Variants of an antibody Fv against an iron-sulfur cluster assembly accessory protein

The target was an iron-sulfur cluster assembly accessory protein from Hyphomicrobiales.

Target sequence (residues cited without a prefix): MNFTITPAAEKFVRLMLRADGGATSGFRLAVTPGGCSGLSADIAVLPAPSAGDAIVERNGVRFFLPAESRLLLDGVTIDFADTPAQTGLVFRDPKARSCSSHG

Starting Fv (heavy chain H: and light chain L:, each numbered sequentially): VH: QVQLVQSGAEVKKPGASVKVSCKASGYNLTDALLNWVRQATGQGLEWMGWIILGYFYSGYAQKFQGRVTMTRNTSISTAYMELSSLRSEDTAVYYCARLSDYEDSTADQYWGQGTTVTVSS VL: QSVLTQPPSVSAAPGQKVTISCSGSSSIIGRNGVSWYQQLPGTAPKLLIYDNSKRASGIPDRFSGSKSGTSATLGITGLQTGDEADYYCGTKDTGEDPGYVFGGGTKLTVL

Computed backbone of the complex, before any changes:
């Protein structure tokens, strides 16, 4: 499973871990398909991985990833948007295409 | 270097609301994690919640859920704490602070100078 | 609900040593790093110790911290009259009511 995380997303995740987590905590990222909308995610800061999670480190950040999330994140760049229209994690998947655009 | 500067003292009547500001200066802290802590006269420190200044995320102590709202204005590096339905027991000094965490506290911790809020009937 | 317990007061003469204890549950103090804060009269608190035993910037080595199990200790040697203050322990609570928690505070009197 090969995903990347941008500096903006990494900063956000590190701040969440510091705000809501303790020494053993990780950032749980439960990614689901969003249909034509691309990937979506439920996030949580947990003191330990849930059953079936893998512990994955990127740039020293500890993630807890369910099996489906590990599959869906392959080749994905996790970024963070902070604009008037959108605030939160975004998943830039080069394999994804919009249903409504083609058409 | 980094400073947290709070708004001035407030006197309020029971049932009113108060909004305390905390401006980070001397360094850009738009992504800073800030905590709000209060202290009644002769009492200990009471944690109220946190806000990440540059994002839409905050967490409140259960005791204050429903009465506290933490907001921010990132363009001026300012956090706000609003406490509603004030009671006399809310009389306290309110601090904003960067509290140390479990692992990444390598720099100085900073506390604002405090804002005295007096609730009197 | 778990709380951090500190003695309400301690006292010692100048030049002596004093310790201040902080105890709590394993889900709080046993799991997470403990910080110690000094609050001089009329001022905001100041960080002394973080992550159980690391001194904050500018804090002299006569201030020390340790943790064993569910008990943390702040030690102050070479006691000075300027050390007269309230001292608080604090840590993350990752249990049922997540957030930050402070001990009740200990008033240090230097006789």
């Amino acid at each position: 499973m090969n995903f990347t995380i941008t500096p903006a997303a990494e900063k956000f995740v590190r701040l969440m871990l510091r705000a809501d987590g303790g020494a053993t905590s990780g950032f749980r990222l439960a990614v689901t398909p969003g249909g034509c909308s691309g990937l979506s995610a439920d996030i949580a800061v947990l003191p330990a991985p849930s059953a079936g999670d893998a512990i994955v480190e990127r740039n020293g950040v500890r993630f807890f990833l369910p099996a489906e999330s590990r599959l869906l994140l392959d080749g994905v760049t996790i970024d963070f948007a902070d604009t008037p229209a959108q605030t939160g994690l975004v998943f830039r998947d080069p394999k994804a295409r919009s249903c409504s655009s083609h058409g | 270097q980094v400073q947290l500067v709070q708004s001035g003292a407030e006197v309020k009547k029971p049932g009113a609301s108060v909004k305390v500001s905390c401006k980070a200066s001397g360094y850009n802290l738009t992504d800073a994690l800030l905590n709000w802590v209060r202290q009644a006269t002769g009492q200990g420190l009471e944690w109220m919640g946190w806000i990440i200044l540059g994002y839409f995320y905050s967490g409140y102590a259960q005791k204050f859920q429903g009465r506290v709202t933490m907001t921010r204005n990132t363009s001026i590096s300012t956090a706000y704490m609003e406490l509603s339905s004030l009671r006399s027991e809310d009389t306290a000094v309110y601090y904003c602070a960067r509290l140390s965490d479990y692992e990444d506290s390598t720099a100085d911790q900073y506390w604002g100078q405090g804002t005295t809020v007096t609730v009197s009937s | 609900q778990s709380v951090l317990t500190q003695p309400p007061s301690v006292s010692a003469a100048p030049g002596q040593k004093v310790t201040i204890s902080c105890s709590g549950s394993s889900s709080i103090i046993g799991r997470n790093g403990v910080s110690w804060y000094q609050q001089l009269p009329g001022t905001a608190p100041k960080l002394l110790i973080y992550d159980n035993s690391k001194r904050a910037s500018g804090i002299p080595d006569r201030f020390s911290g340790s943790k064993s199990g569910t008990s943390a200790t702040l030690g102050i040697t070479g006691l000075q009259t300027g050390d007269e203050a309230d001292y608080y322990c604090g840590t993350k609570d990752t249990g049922e009511d997540p957030g930050y928690v402070f001990g009740g505070g200990t008033k240090l009197t230097v006789l």

All structures and binding changes were predicted by computation, and none was measured in the laboratory.

The first candidate, H:F56Y, added a hydroxyl to a CDR-H2 ring that rested against target T87. The change was predicted to reduce affinity, and the starting design remained the reference. No reliable pose emerged, so a poor fit for the larger, more polar ring was only a possibility.

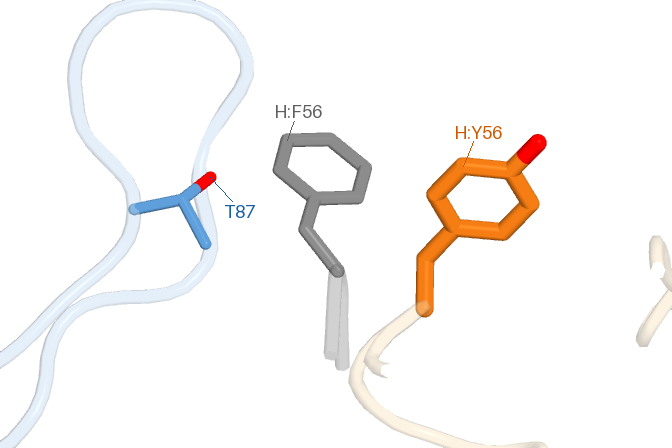
H:F56Y beside target T87, with the old side chain in gray, the new one in orange and the target in blue. Only one of the repeated predictions is pictured each time, with dashes for its possible hydrogen bonds; the text counts only contacts that most of the models share.

H:D101S+L:K92W replaced an aspartate salt-bridged to R18 and a lysine hydrogen-bonded to the backbone of R18, A19 and G21. The modelled grip on the target loosened greatly, and the candidate could not be placed with confidence. Removing both charged groups probably disrupted polar contacts around the end of the target helix, although their shares could not be separated.

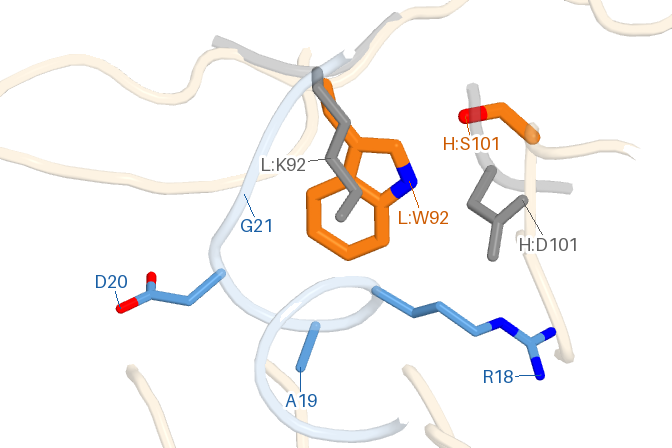
H:D101S+L:K92W laid onto the reference pose, with target R18, A19, D20 and G21.

H:Y55I+H:Y102V exchanged two tyrosines, the first packed against F12, L15 and F80 and the second against G22 and A23. The pair was predicted to be unfavorable for binding. Its contacts were uncertain, but short, branched side chains may have failed to cover the surfaces reached by the rings.

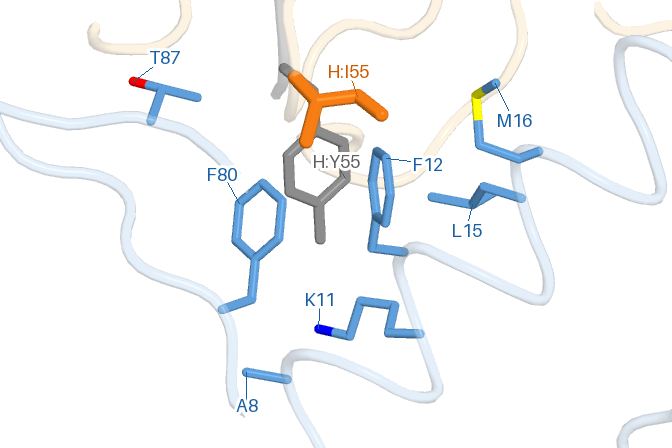
H:Y55I laid onto the reference pose, near target F12, L15 and F80.

H:D31W put tryptophan in place of the CDR-H1 aspartate that formed a salt bridge with K11. The resulting Fv was expected to bind less readily. No dependable pose was obtained, although a bulky neutral ring could not have kept the charge pairing, which plausibly explained the loss.

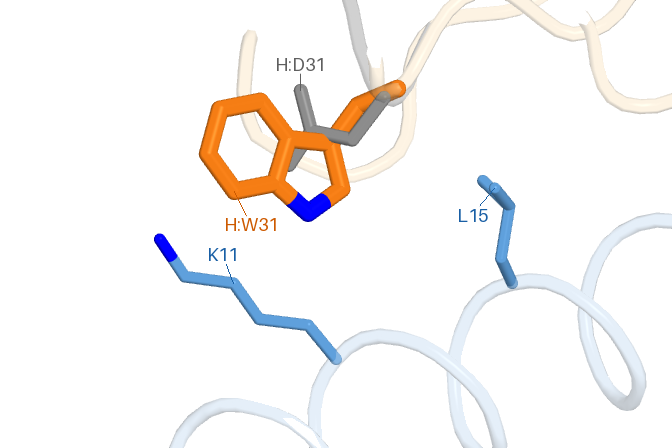
H:D31W with target K11 and L15.

L:R31Y+L:K92R altered an arginine that grazed A23, T24 and P47, along with the lysine bonded to the target backbone. Predicted affinity diminished relative to the reference. The binding geometry was unresolved, and neither change could be blamed alone, but keeping a positive charge at L:92 did not protect this pair.

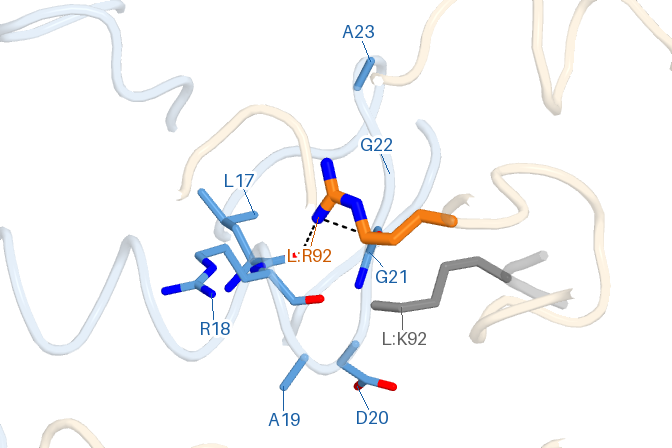
L:K92R with the target segment from L17 to A23.

H:Y55M+L:K92A changed the tyrosine lying on F12, L15 and F80 and the lysine bonded to R18, A19 and G21. The computed effect was a reduction in affinity, again without a trustworthy pose. Flexible methionine may have packed less well than the ring, and alanine offered no side-chain hydrogen bond donor.

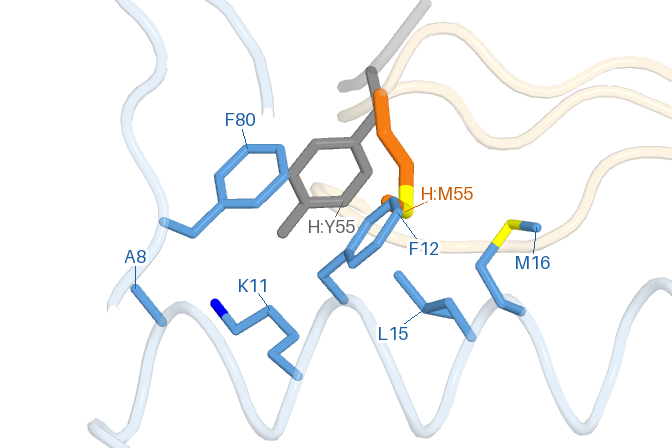
H:Y55M laid onto the reference pose, near target F12, L15, M16 and F80.

L:K92N+L:P98R replaced the same lysine and a CDR-L3 proline with no persistent target contact. The modelled grip neither tightened nor loosened appreciably, and the reference was kept. L:N92 bonded only to the G21 backbone, while L:R98 formed a salt bridge with D20 and a hydrogen bond to the V45 backbone. These additions may have offset the lost lysine bonds.

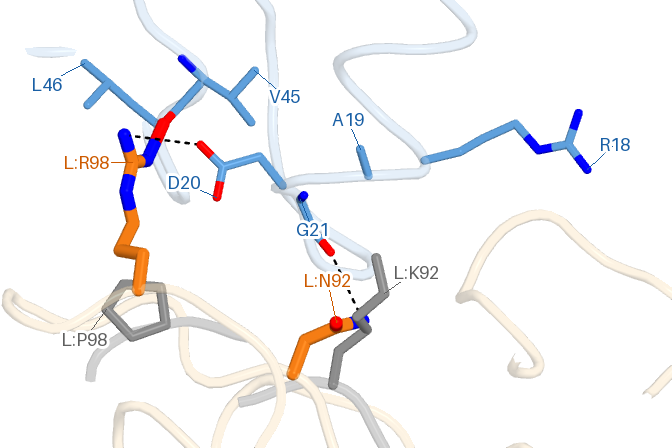
L:K92N+L:P98R with target R18 to G21, V45 and L46.

L:R31I placed isoleucine at the CDR-L1 position where arginine lightly touched A23, T24 and P47. It was predicted to favor binding and became the reference. L:I31 only brushed A23 and T24, so the contacts did not explain the gain. Removing a long, charged side chain that lacked a salt-bridge partner may have helped.

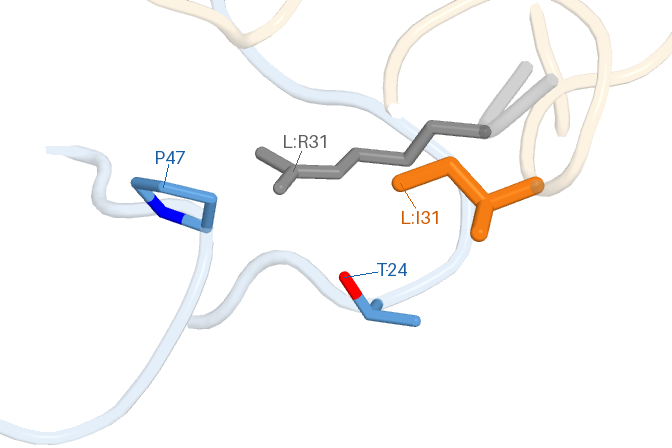
L:R31I with target T24 and P47.

H:Y55L+H:Y102L substituted leucine for the tyrosine on F12, L15 and F80 and for the one now lying against L17, G21, G22 and A23. This Fv was expected to bind far less readily and had no well-defined pose. As with the isoleucine and valine pair, hydrophobicity alone appeared insufficient at one or both sites.

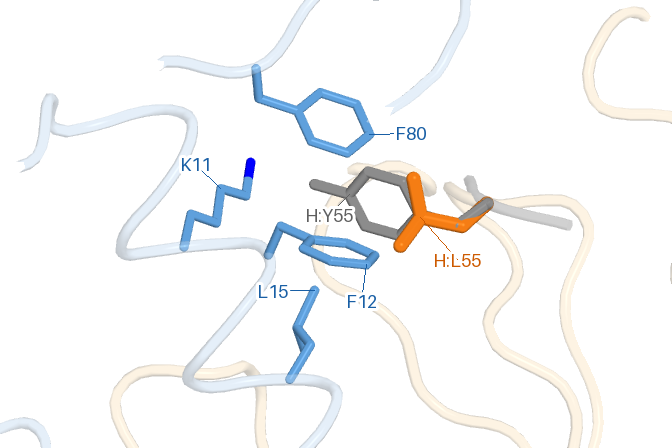
H:Y55L laid onto the reference pose, with target K11, F12, L15 and F80.

H:Y55P+L:I31S changed the tyrosine contacting F12, L15 and F80 and the isoleucine skimming A23 and T24. Predicted affinity fell sharply, and the new contacts could not be established. Proline removed the aromatic ring and may have distorted CDR-H2, while serine may have given up the benefit of L:I31.

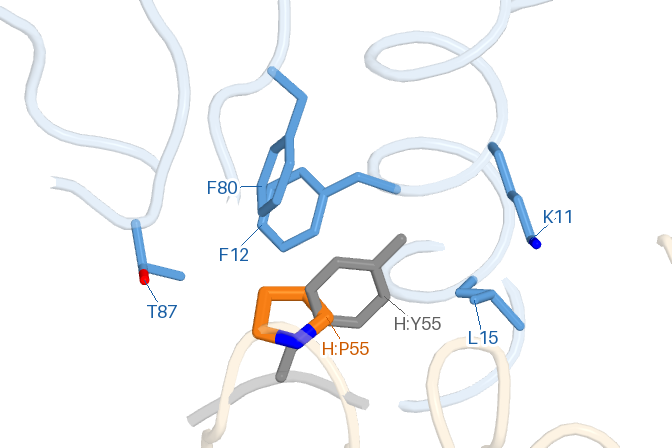
H:Y55P laid onto the reference pose, near target F12, L15, F80 and T87.

H:L33I moved the branch point of a CDR-H1 side chain packed against R18 and A19. The change was predicted to enhance affinity and joined L:R31I in the reference. H:I33 kept both contacts and also reached L15, suggesting a better fit to the helix face. A close approach between the positive charges of H:R98 and target R18 also disappeared in this model.

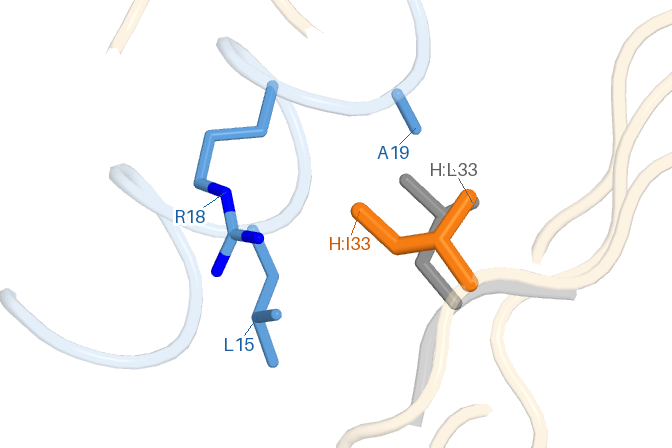
H:L33I with target L15, R18 and A19.

H:D31E+H:W50V lengthened the acid paired with K11 and replaced a tryptophan that covered A19 and D20 and hydrogen-bonded to the A19 backbone. The modelled grip loosened markedly. H:E31 kept the salt bridge, whereas H:V50 retained only packing on A19. H:Y57 left F12 and bonded to D20, and H:E103 gained a salt bridge with R14. Loss of the tryptophan was the likelier cause, although it was not tested alone.

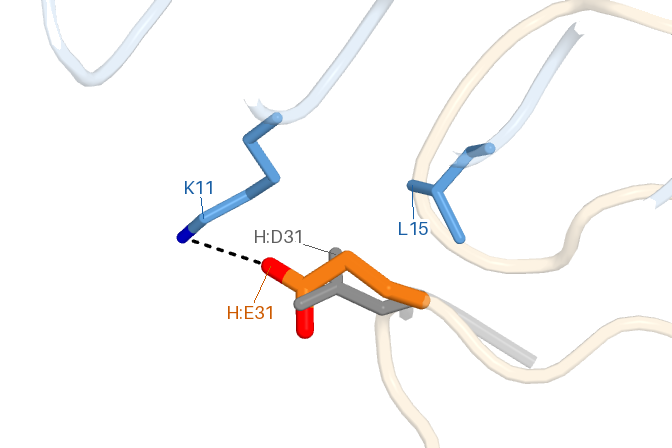
H:D31E with target K11 and L15.

H:F56P+L:I28N changed two residues that made no consistent target contact in the reference at this stage. The pair was predicted to be favorable for binding and was carried forward. H:P56 packed against T87, while L:N28 still lacked a steady contact. Elsewhere, H:E103 paired with R14 and L:T94 met P47, while H:D31 lost its packing on K11 and H:I52 lost M16. Proline may have steadied CDR-H2, but neither change could be credited separately.

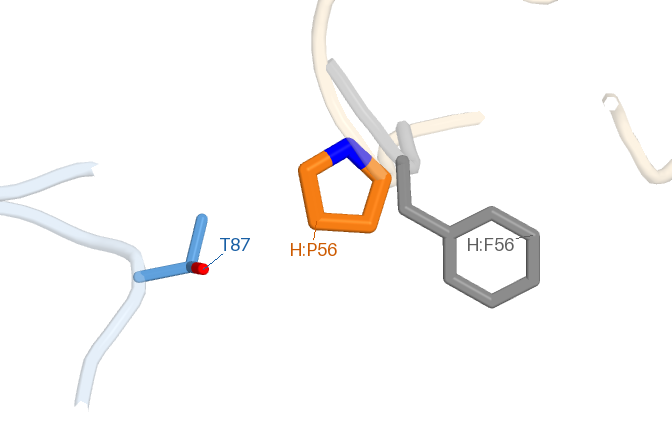
H:F56P with target T87.

H:W50F+H:Y57E replaced the tryptophan then covering M16, A19 and D20 and the tyrosine on F12 and M16. The candidate was expected to bind less readily. H:F50 kept A19 and D20 but lost M16, H:E57 still touched F12 and M16, and L:T94 lost P47. A smaller ring, a charge against nonpolar side chains, or both could have been responsible.

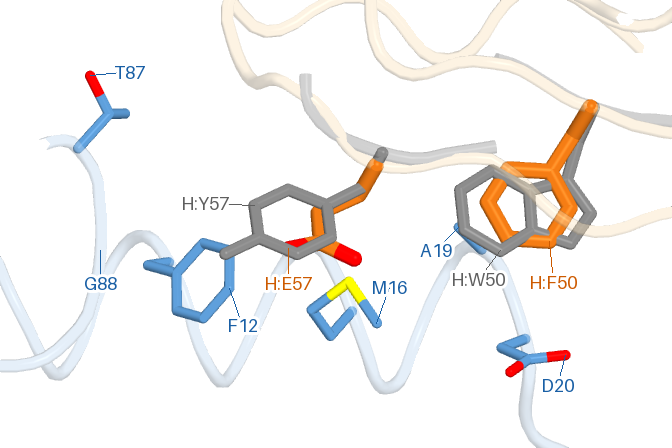
H:W50F+H:Y57E near target F12, M16, A19 and D20.

H:Q109E introduced an acid at a CDR-H3 position without stable target contact. Predicted affinity was essentially retained, and the reference stood. H:E109 did not engage the target either, consistent with a site outside the interface. L:K92 lost its bond to the A19 backbone at no evident cost.

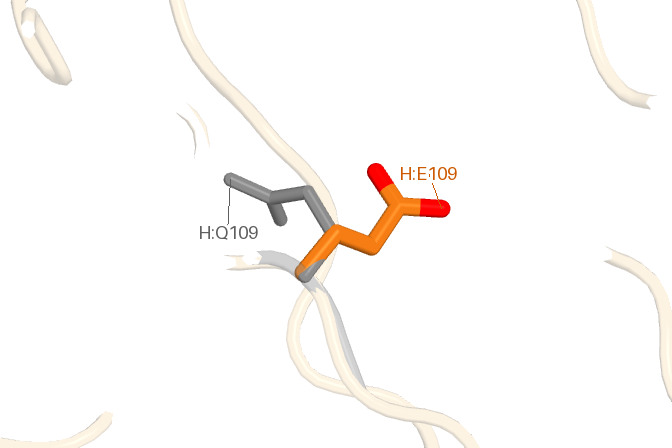
H:Q109E, with no target residue near enough to be drawn.

H:Y55S+L:K92R altered the tyrosine on F12, L15 and F80 and the lysine bonded to the backbone of R18, A19 and G21. The pair was computed to reduce affinity. H:S55 made no lasting contact, L:R92 bonded only to A19 while resting on G21, and H:W50 gained a hydrogen bond to D20. Uncovering the hydrophobic patch and losing backbone bonds may both have contributed.

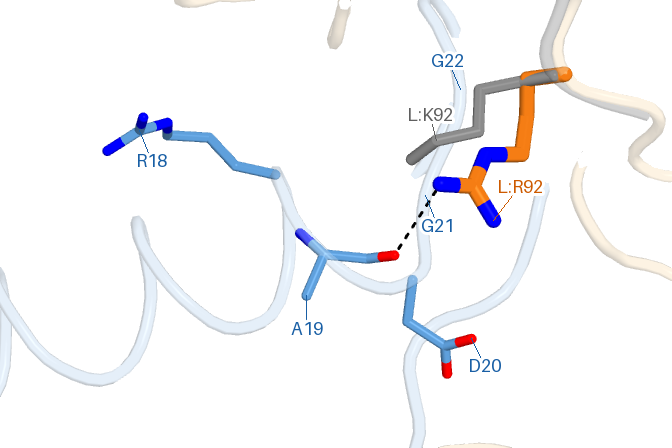
L:K92R with target R18 to G22.

H:D101H replaced the aspartate that packed against R18 and formed a salt bridge with it. The modelled grip was about unchanged, and the change was not adopted. H:H101 made only glancing contact with R18, and the bridge between H:E103 and R14 was also lost. Neither bridge therefore seemed essential, which pointed to L:K92W as the likelier problem in H:D101S+L:K92W, though serine and histidine need not behave alike.

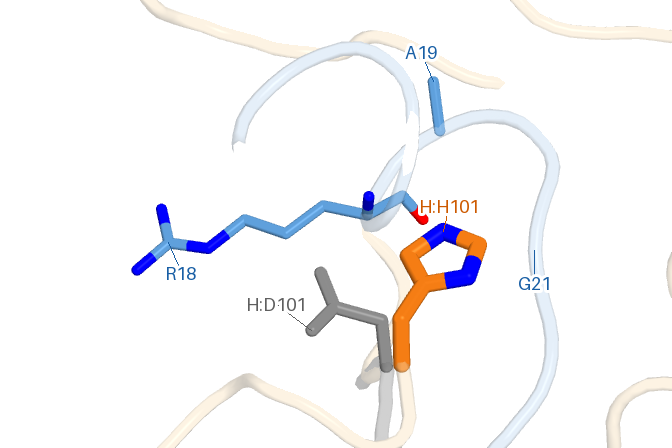
H:D101H with target R18, A19 and G21.

The best design carried H:L33I+H:F56P+L:I28N+L:R31I. It had a confidently modelled interface and was predicted to bind far better than the starting Fv.

Its sequence was: VH: QVQLVQSGAEVKKPGASVKVSCKASGYNLTDAILNWVRQATGQGLEWMGWIILGYPYSGYAQKFQGRVTMTRNTSISTAYMELSSLRSEDTAVYYCARLSDYEDSTADQYWGQGTTVTVSS VL: QSVLTQPPSVSAAPGQKVTISCSGSSSNIGINGVSWYQQLPGTAPKLLIYDNSKRASGIPDRFSGSKSGTSATLGITGLQTGDEADYYCGTKDTGEDPGYVFGGGTKLTVL

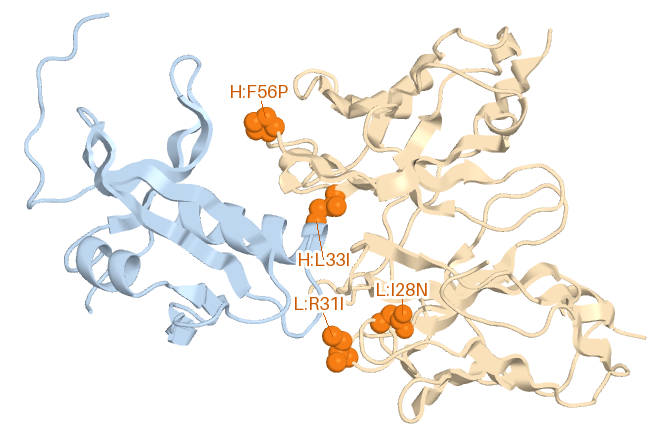
The final complex, with the target in pale blue, the Fv in pale orange and side chains differing from the start as orange spheres.

Overall, the predictions favored nonpolar coverage of the target helix at F12, L15, M16 and A19 and of the neighboring strand residue F80. The preferred side chains were tyrosine at H:55 and H:57, tryptophan at H:50 and isoleucine at H:33, accompanied by the untested H:I52. Of these, only the H:33 preference was isolated by a single change. At the edges, the predictions favored isoleucine over arginine at L:31 and, together with L:N28, proline at H:56 against T87.

The favored polar contacts were an acid at H:31 for K11 and lysine at L:92 for the backbone of R18, A19 and G21. Asparagine there was tolerated alongside L:P98R. The CDR-H3 acids H:D101, H:E103 and H:D104 complemented R14 and R18, although some of their salt bridges appeared dispensable, and H:R98 again lay near R18 in the best design. The predictions argued against tryptophan at H:31 and tyrosine at H:56, and against combinations that removed the rings at H:55 or H:102, shrank H:50, charged H:57, or put tryptophan, alanine or arginine at L:92.